# Changing a nanobody against acyl carrier protein

The target is acyl carrier protein from Flavobacteriales.

Target sequence: MKEKIIQIMAEVFEMPINDFPVEISQDSIENWDSLRHLNLIVELEETFNKSFNPEDIAEMTSLEKIMDFLSN

Starting nanobody: EVQLVESGGGLVQPGGSLRLSCAASGFTFDIYIDSWVRQAPGKGLEWVSYIFGNGGRTNYADSVKGRFTISRDNSKNTLYLQMNSLRAEDTASYYCARFHPLDPGLDVWGQGTLVTVSS

In silico complex, binder last:
Amino acid sequence: MKEKIIQIMAEVFEMPINDFPVEISQDSIENWDSLRHLNLIVELEETFNKSFNPEDIAEMTSLEKIMDFLSN
Amino acid sequence: EVQLVESGGGLVQPGGSLRLSCAASGFTFDIYIDSWVRQAPGKGLEWVSYIFGNGGRTNYADSVKGRFTISRDNSKNTLYLQMNSLRAEDTASYYCARFHPLDPGLDVWGQGTLVTVSS
């Protein structure tokens, strides 16, 4: 699951996986803007067959939080 | 300042149809998530449907799939909810909301419009 999320992030943010910091969050990824966030959510919903509430989308701002939403 | 105004609520019989409108003022198009949220009497908020401003993706709560359709007319900056095959459990105040995907402080809510489904 984690590796797949990182692959999706790399594609959406147009970054090599090796460029990701140890803690992956909206604060640590410079080009994680609103448009890329929506694109990220679309790919996550399609890949994991999930539907997220809009309030939850705004909280999905780190790898850890994204994993929490997908595990529950 | 962005403002949202709902209209189209009312009293309707089970099996009937209603179309809700949500007129927005201020900037449109961008990155917002346009949504319908409802609150049944004495209950908490329940999201009903949303549409992404950038890509046209739509989603629905399981309780309304196949009966409700969300749509948006960008030229009029207006969000719609077509409600068909209405049931008593659809009785609620319906709010449109424009959610910012990264900053909840930029979220905008309408005042709500009441839909009553009763025989």

All structures and binding effects described here are model predictions, and experiments might show something different.

## Design 1: Y50P and L102T

With Y50P in CDR2 and L102T in CDR3, the nanobody is expected to be a weaker binder than the start. Originally, Y50 hydrogen-bonds to target E45 and the backbone of target F52, while L102 rests against target D33, S34 and H37. The changed nanobody cannot be placed reliably, so its contacts are unknown. The start remains the working design.

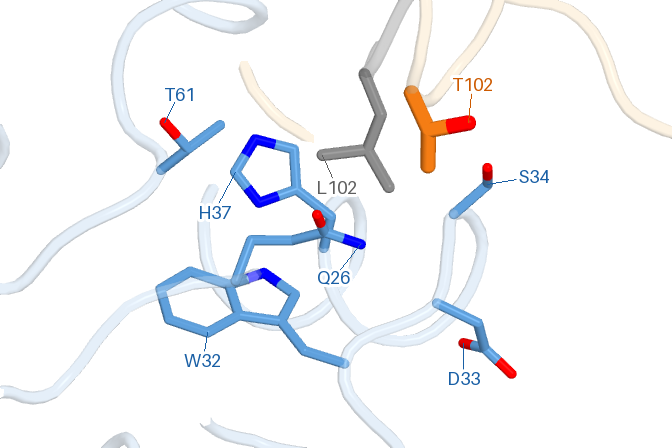
L102T overlaid on the earlier pose near target D33, S34 and H37, with the old side chain gray, the new one orange and target residues blue. Only one of the repeated predictions is pictured each time, with dashes for its possible hydrogen bonds; only those that persist from model to model count as bonds in the text.

## Design 2: P101M and L102Q

Pairing P101M with L102Q in CDR3 is expected to give a weaker binder. P101 originally sits against target S34 and L38. Losing its rigid ring may loosen the loop, but the new pose is uncertain and the two effects cannot be separated. Neither change is kept.

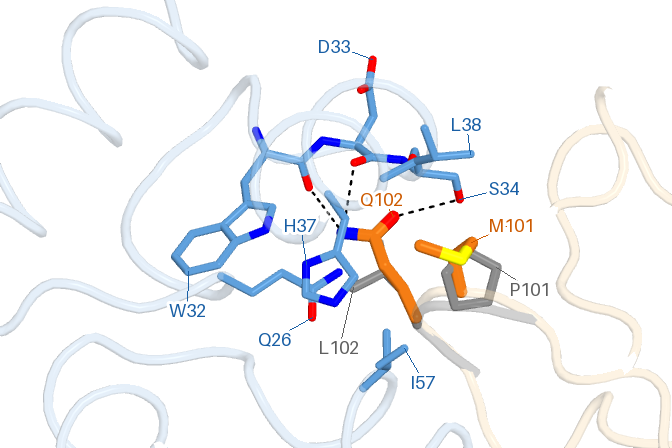
P101M and L102Q near target S34, H37 and L38.

## Design 3: G53S and D107N

G53S in CDR2 and D107N in CDR3 together make what is expected to be a much stronger binder. Neither position touches the target consistently, before or after. Elsewhere, binder I31 gains contact with target L38 and binder W47 with target P54, while binder I33 leaves P54 and Y50 loses its bond to the target backbone. These mixed shifts do not explain so large a gain. This becomes the working design.

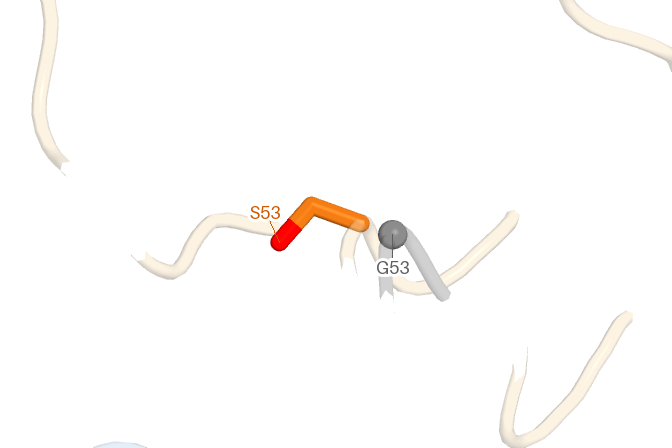
G53S, with no target residue close enough to draw.

## Design 4: Y50F and L102T

The design carrying Y50F and L102T is expected to bind about as well as the working design. F50 lacks the hydroxyl that bonded to target E45, but its ring lies against target N53 and P54. T102 keeps target Q26 and H37 and trades D33 and S34 for T61. Since L102T also appears in design 1, proline looks the likelier problem there, although the backgrounds differ. The pair is not adopted.

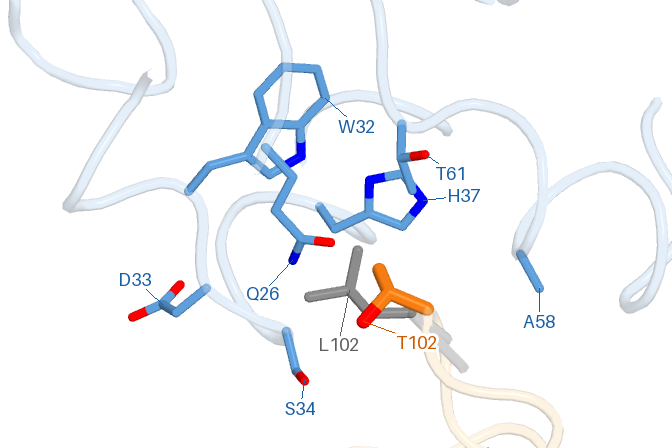
L102T near target Q26, H37 and T61.

## Design 5: F29S and G56T

A stronger binder is expected from F29S in CDR1 combined with G56T in CDR2. Position 29 makes no lasting target contact in either form, T56 only grazes target V42, and binder N54 eases away from target L35. The contacts offer no clear explanation, and neither change can be credited alone. Both join the working design.

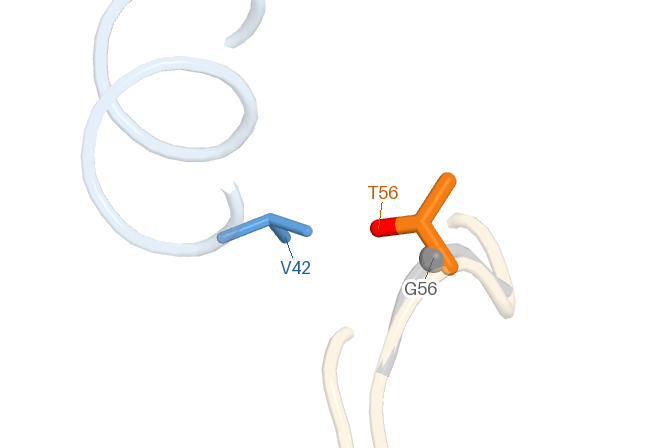
G56T beside target V42.

## Design 6: P101V

With P101V alone, the nanobody is expected to be a much weaker binder. Valine still meets target S34 and L38, but the backbone hydrogen bond at this position switches from target H37 to S34. Nearby, binder L102 loses target S34 and binder P104 loses target A58. Proline probably holds CDR3 in a shape that seats its neighbours, and it is retained.

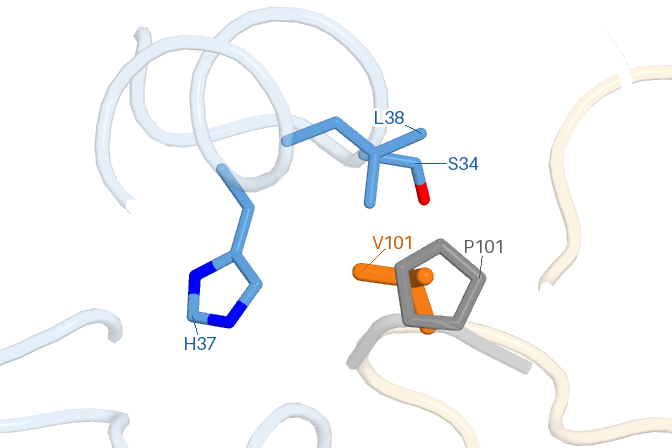
P101V with target S34, H37 and L38.

## Design 7: R57P and L102F

Combining R57P in CDR2 with L102F is expected to produce a much weaker binder. R57 lies along target V42 and forms salt bridges with target E45 and E46. Proline cannot pair with these acids, and phenylalanine might crowd position 102, but without a dependable pose both explanations are tentative. The working design stands.

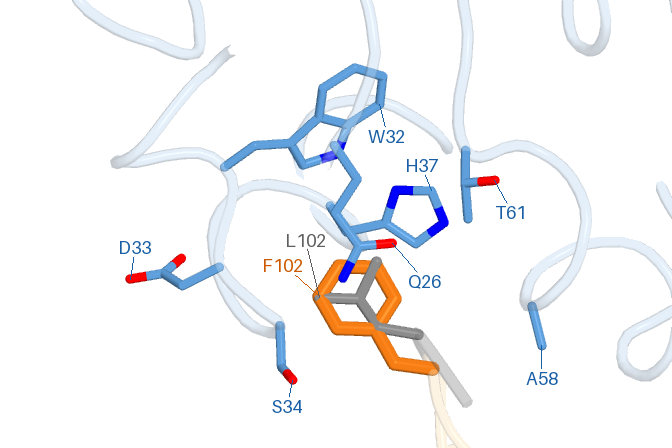
L102F near target Q26, D33, S34 and H37.

## Design 8: F99L

The CDR3 change F99L yields what is expected to be a weaker binder. Leucine touches target P54 and E55, as phenylalanine does, yet binder S35 loses P54 and binder P104 loses target E59. The broader aromatic ring may support the surrounding fit better. F99 stays.

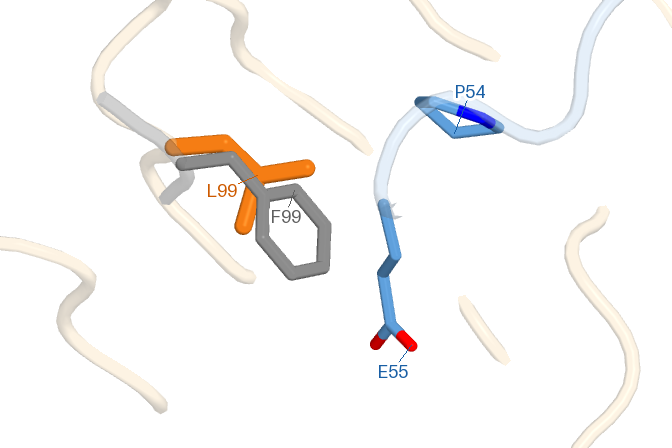
F99L beside target P54 and E55.

## Design 9: F52I

A much weaker binder is expected when CDR2 takes F52I. The binder's phenylalanine spans a hydrophobic patch made of target L38, I41, V42 and I57, whereas isoleucine reaches only L38. Both side chains are nonpolar, so the ring's size and shape appear to be what matters. The change is dropped.

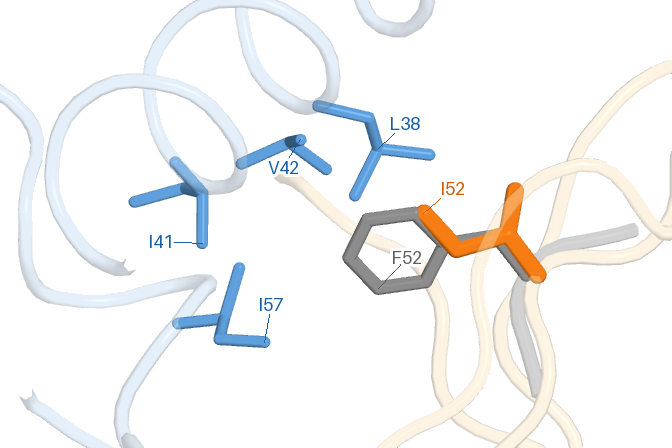
F52I with target L38, I41, V42 and I57.

## Design 10: N107D

N107D restores the starting residue, and the result is expected to be a much weaker binder. Neither residue has a stable target contact, although binder S35 loses target P54 and binder P104 loses target E59. Added negative charge may be unfavourable against this acidic target, or may alter CDR3's shape. The reversal suggests that D107N contributes to the gain in design 3, and N107 is kept.

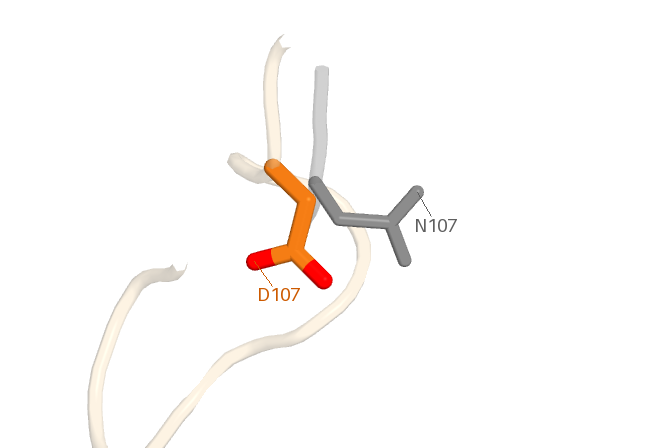
N107D, with no target residue near enough to show.

## Design 11: I31Y

Placing I31Y in CDR1 is expected to make a much weaker binder. Both side chains touch target S34, L35 and L38, so the contacts alone do not account for the loss. Tyrosine may be too bulky or too polar beside the two leucines. The working design is unchanged.

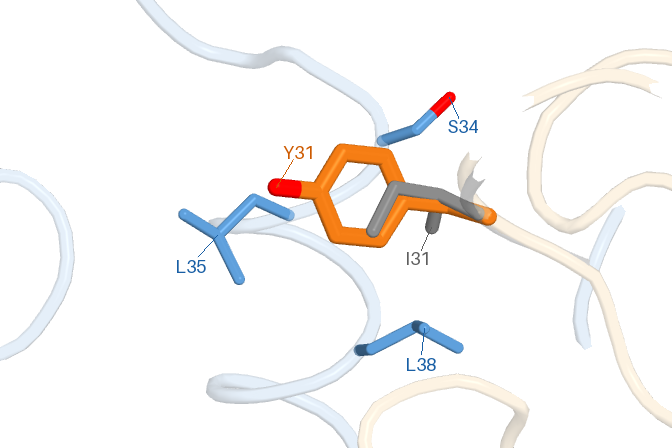
I31Y against target S34, L35 and L38.

## Design 12: Y50H and L102G

The nanobody with Y50H and L102G is expected to be a much weaker binder. Histidine is shorter than the tyrosine that reaches target E45, and glycine removes the side chain lying against target Q26, D33, S34 and H37. Either could matter, but no trustworthy pose emerges. Both are discarded.

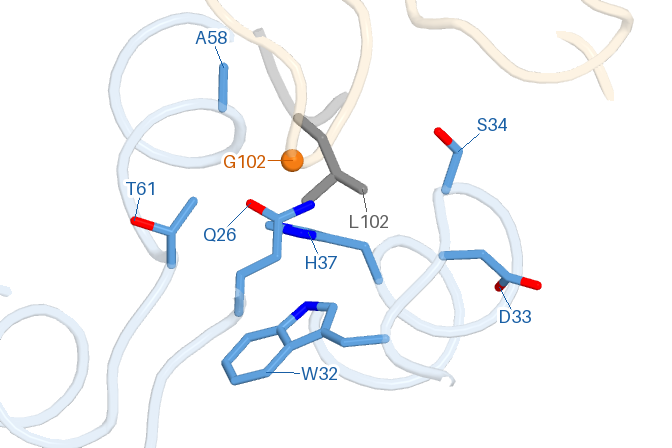
L102G near target Q26, D33, S34 and H37.

## Design 13: N59F

After N59F in CDR2, a weaker binder is expected. N59 hydrogen-bonds to target E45 and S51, while phenylalanine merely leans on S51. Binder Y50 also swaps its bond with E45 for one to the backbone of target F52. New packing elsewhere apparently fails to make up for the disrupted polar network, and N59 remains.

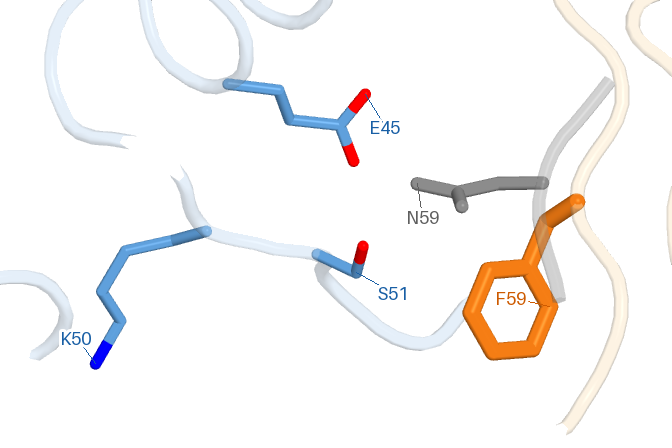
N59F with target E45, K50 and S51.

## Design 14: N54H

N54H, also in CDR2, is expected to give a much weaker binder. Asparagine only brushes target L35, L38 and N39, whereas histidine settles against both leucines. Meanwhile, binder F52 loses target I41 and binder S35 loses target P54. The larger side chain may gain its contacts at the expense of more useful ones. It is not kept.

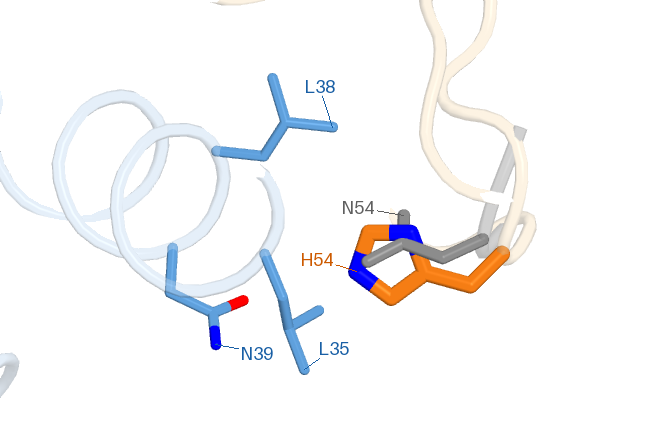
N54H near target L35, L38 and N39.

## Design 15: I31L

With I31L, the nanobody is expected to be a stronger binder. Leucine keeps target S34, L35 and L38, and neighbouring binder D30 gains a hydrogen bond to S34. Unlike tyrosine, leucine preserves isoleucine's size and nonpolar character, and its different branching may let CDR1 sit more favourably. The change enters the working design.

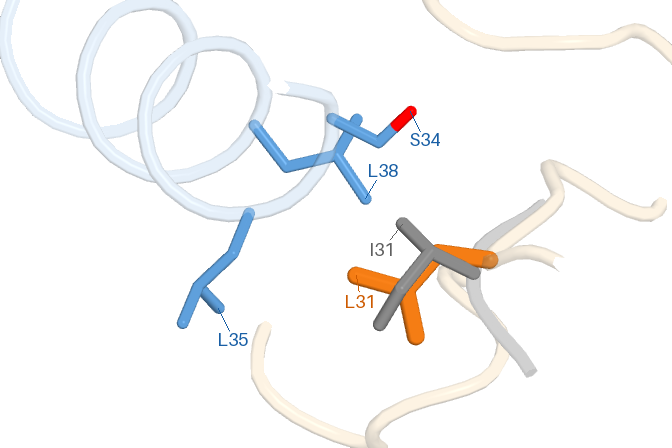
I31L against target S34, L35 and L38.

## Design 16: Y50S and L102V

Together, Y50S and L102V are expected to make a much weaker binder. Serine loses the bond to target E45 and scarcely reaches target P54. Where L102 covers target W32, D33, S34 and H37, valine retains only H37. Both smaller side chains cover less of the target, so either may contribute. Neither is carried forward.

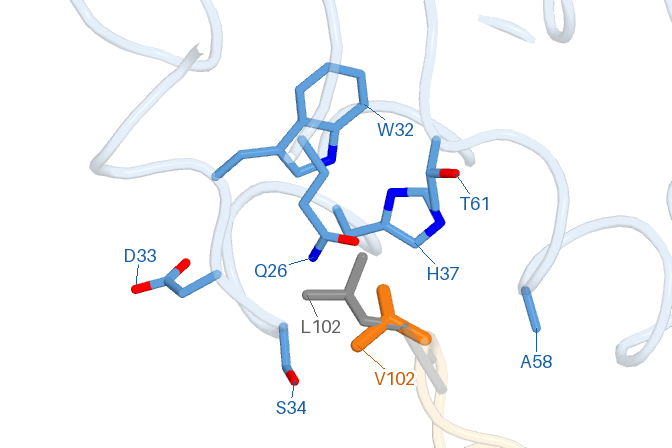
L102V near target W32, D33, S34 and H37.

## Design 17: P104F

The CDR3 change P104F leads to what is expected to be a much weaker binder. Phenylalanine keeps target A58 and adds E59, but binder P101 loses its backbone bond to target H37 and binder L102 loses target S34. As in design 6, replacing a proline seems to disturb the rest of the loop. P104 stays.

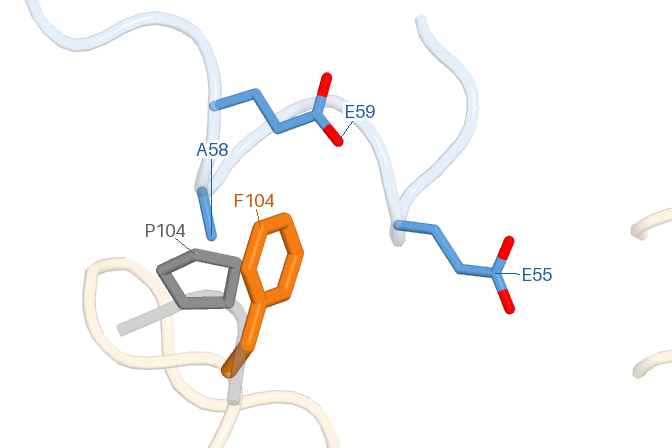
P104F with target E55, A58 and E59.

## What the target wants from a binder

The best design overall is design 15, carrying F29S, I31L, G53S, G56T and D107N. It is expected to be a much stronger binder than the start, and its interface is predicted with confidence.

Final sequence: EVQLVESGGGLVQPGGSLRLSCAASGFTSDLYIDSWVRQAPGKGLEWVSYIFSNGTRTNYADSVKGRFTISRDNSKNTLYLQMNSLRAEDTASYYCARFHPLDPGLNVWGQGTLVTVSS

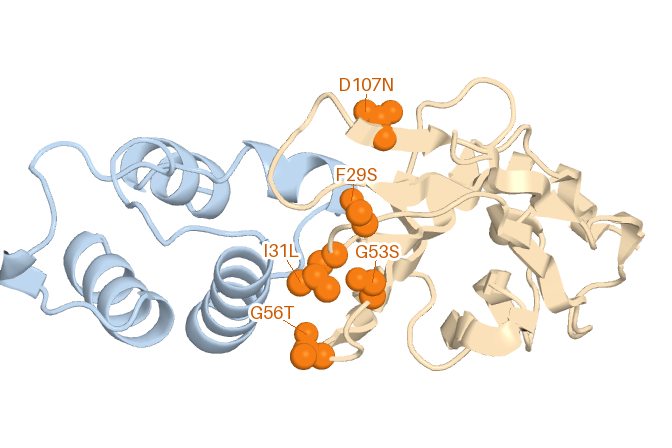
The final complex, with the target pale blue, the binder pale orange and side chains that differ from the start as orange spheres.

The predictions favor an aromatic ring at binder position 52 across target L38, I41, V42 and I57, and leucine at binder position 31 beside target L35 and L38. Around target E45, they favor positively charged R57 and hydrogen-bonding N59 on the binder. Target P54 suits the rings of binder F99 and Y50, although the latter's hydroxyl appears dispensable, at least alongside L102T.

In CDR3, the predictions favor prolines at 101 and 104 and neutral asparagine at 107, even though that residue has no steady target contact. L102 covers the surface around target H37, but it is never changed alone, so its own requirements remain uncertain.

The changes to avoid, by these predictions, are shrinking the aromatic side chains, putting rings at binder positions 31, 54 or 59, replacing the CDR3 prolines and returning aspartate to position 107.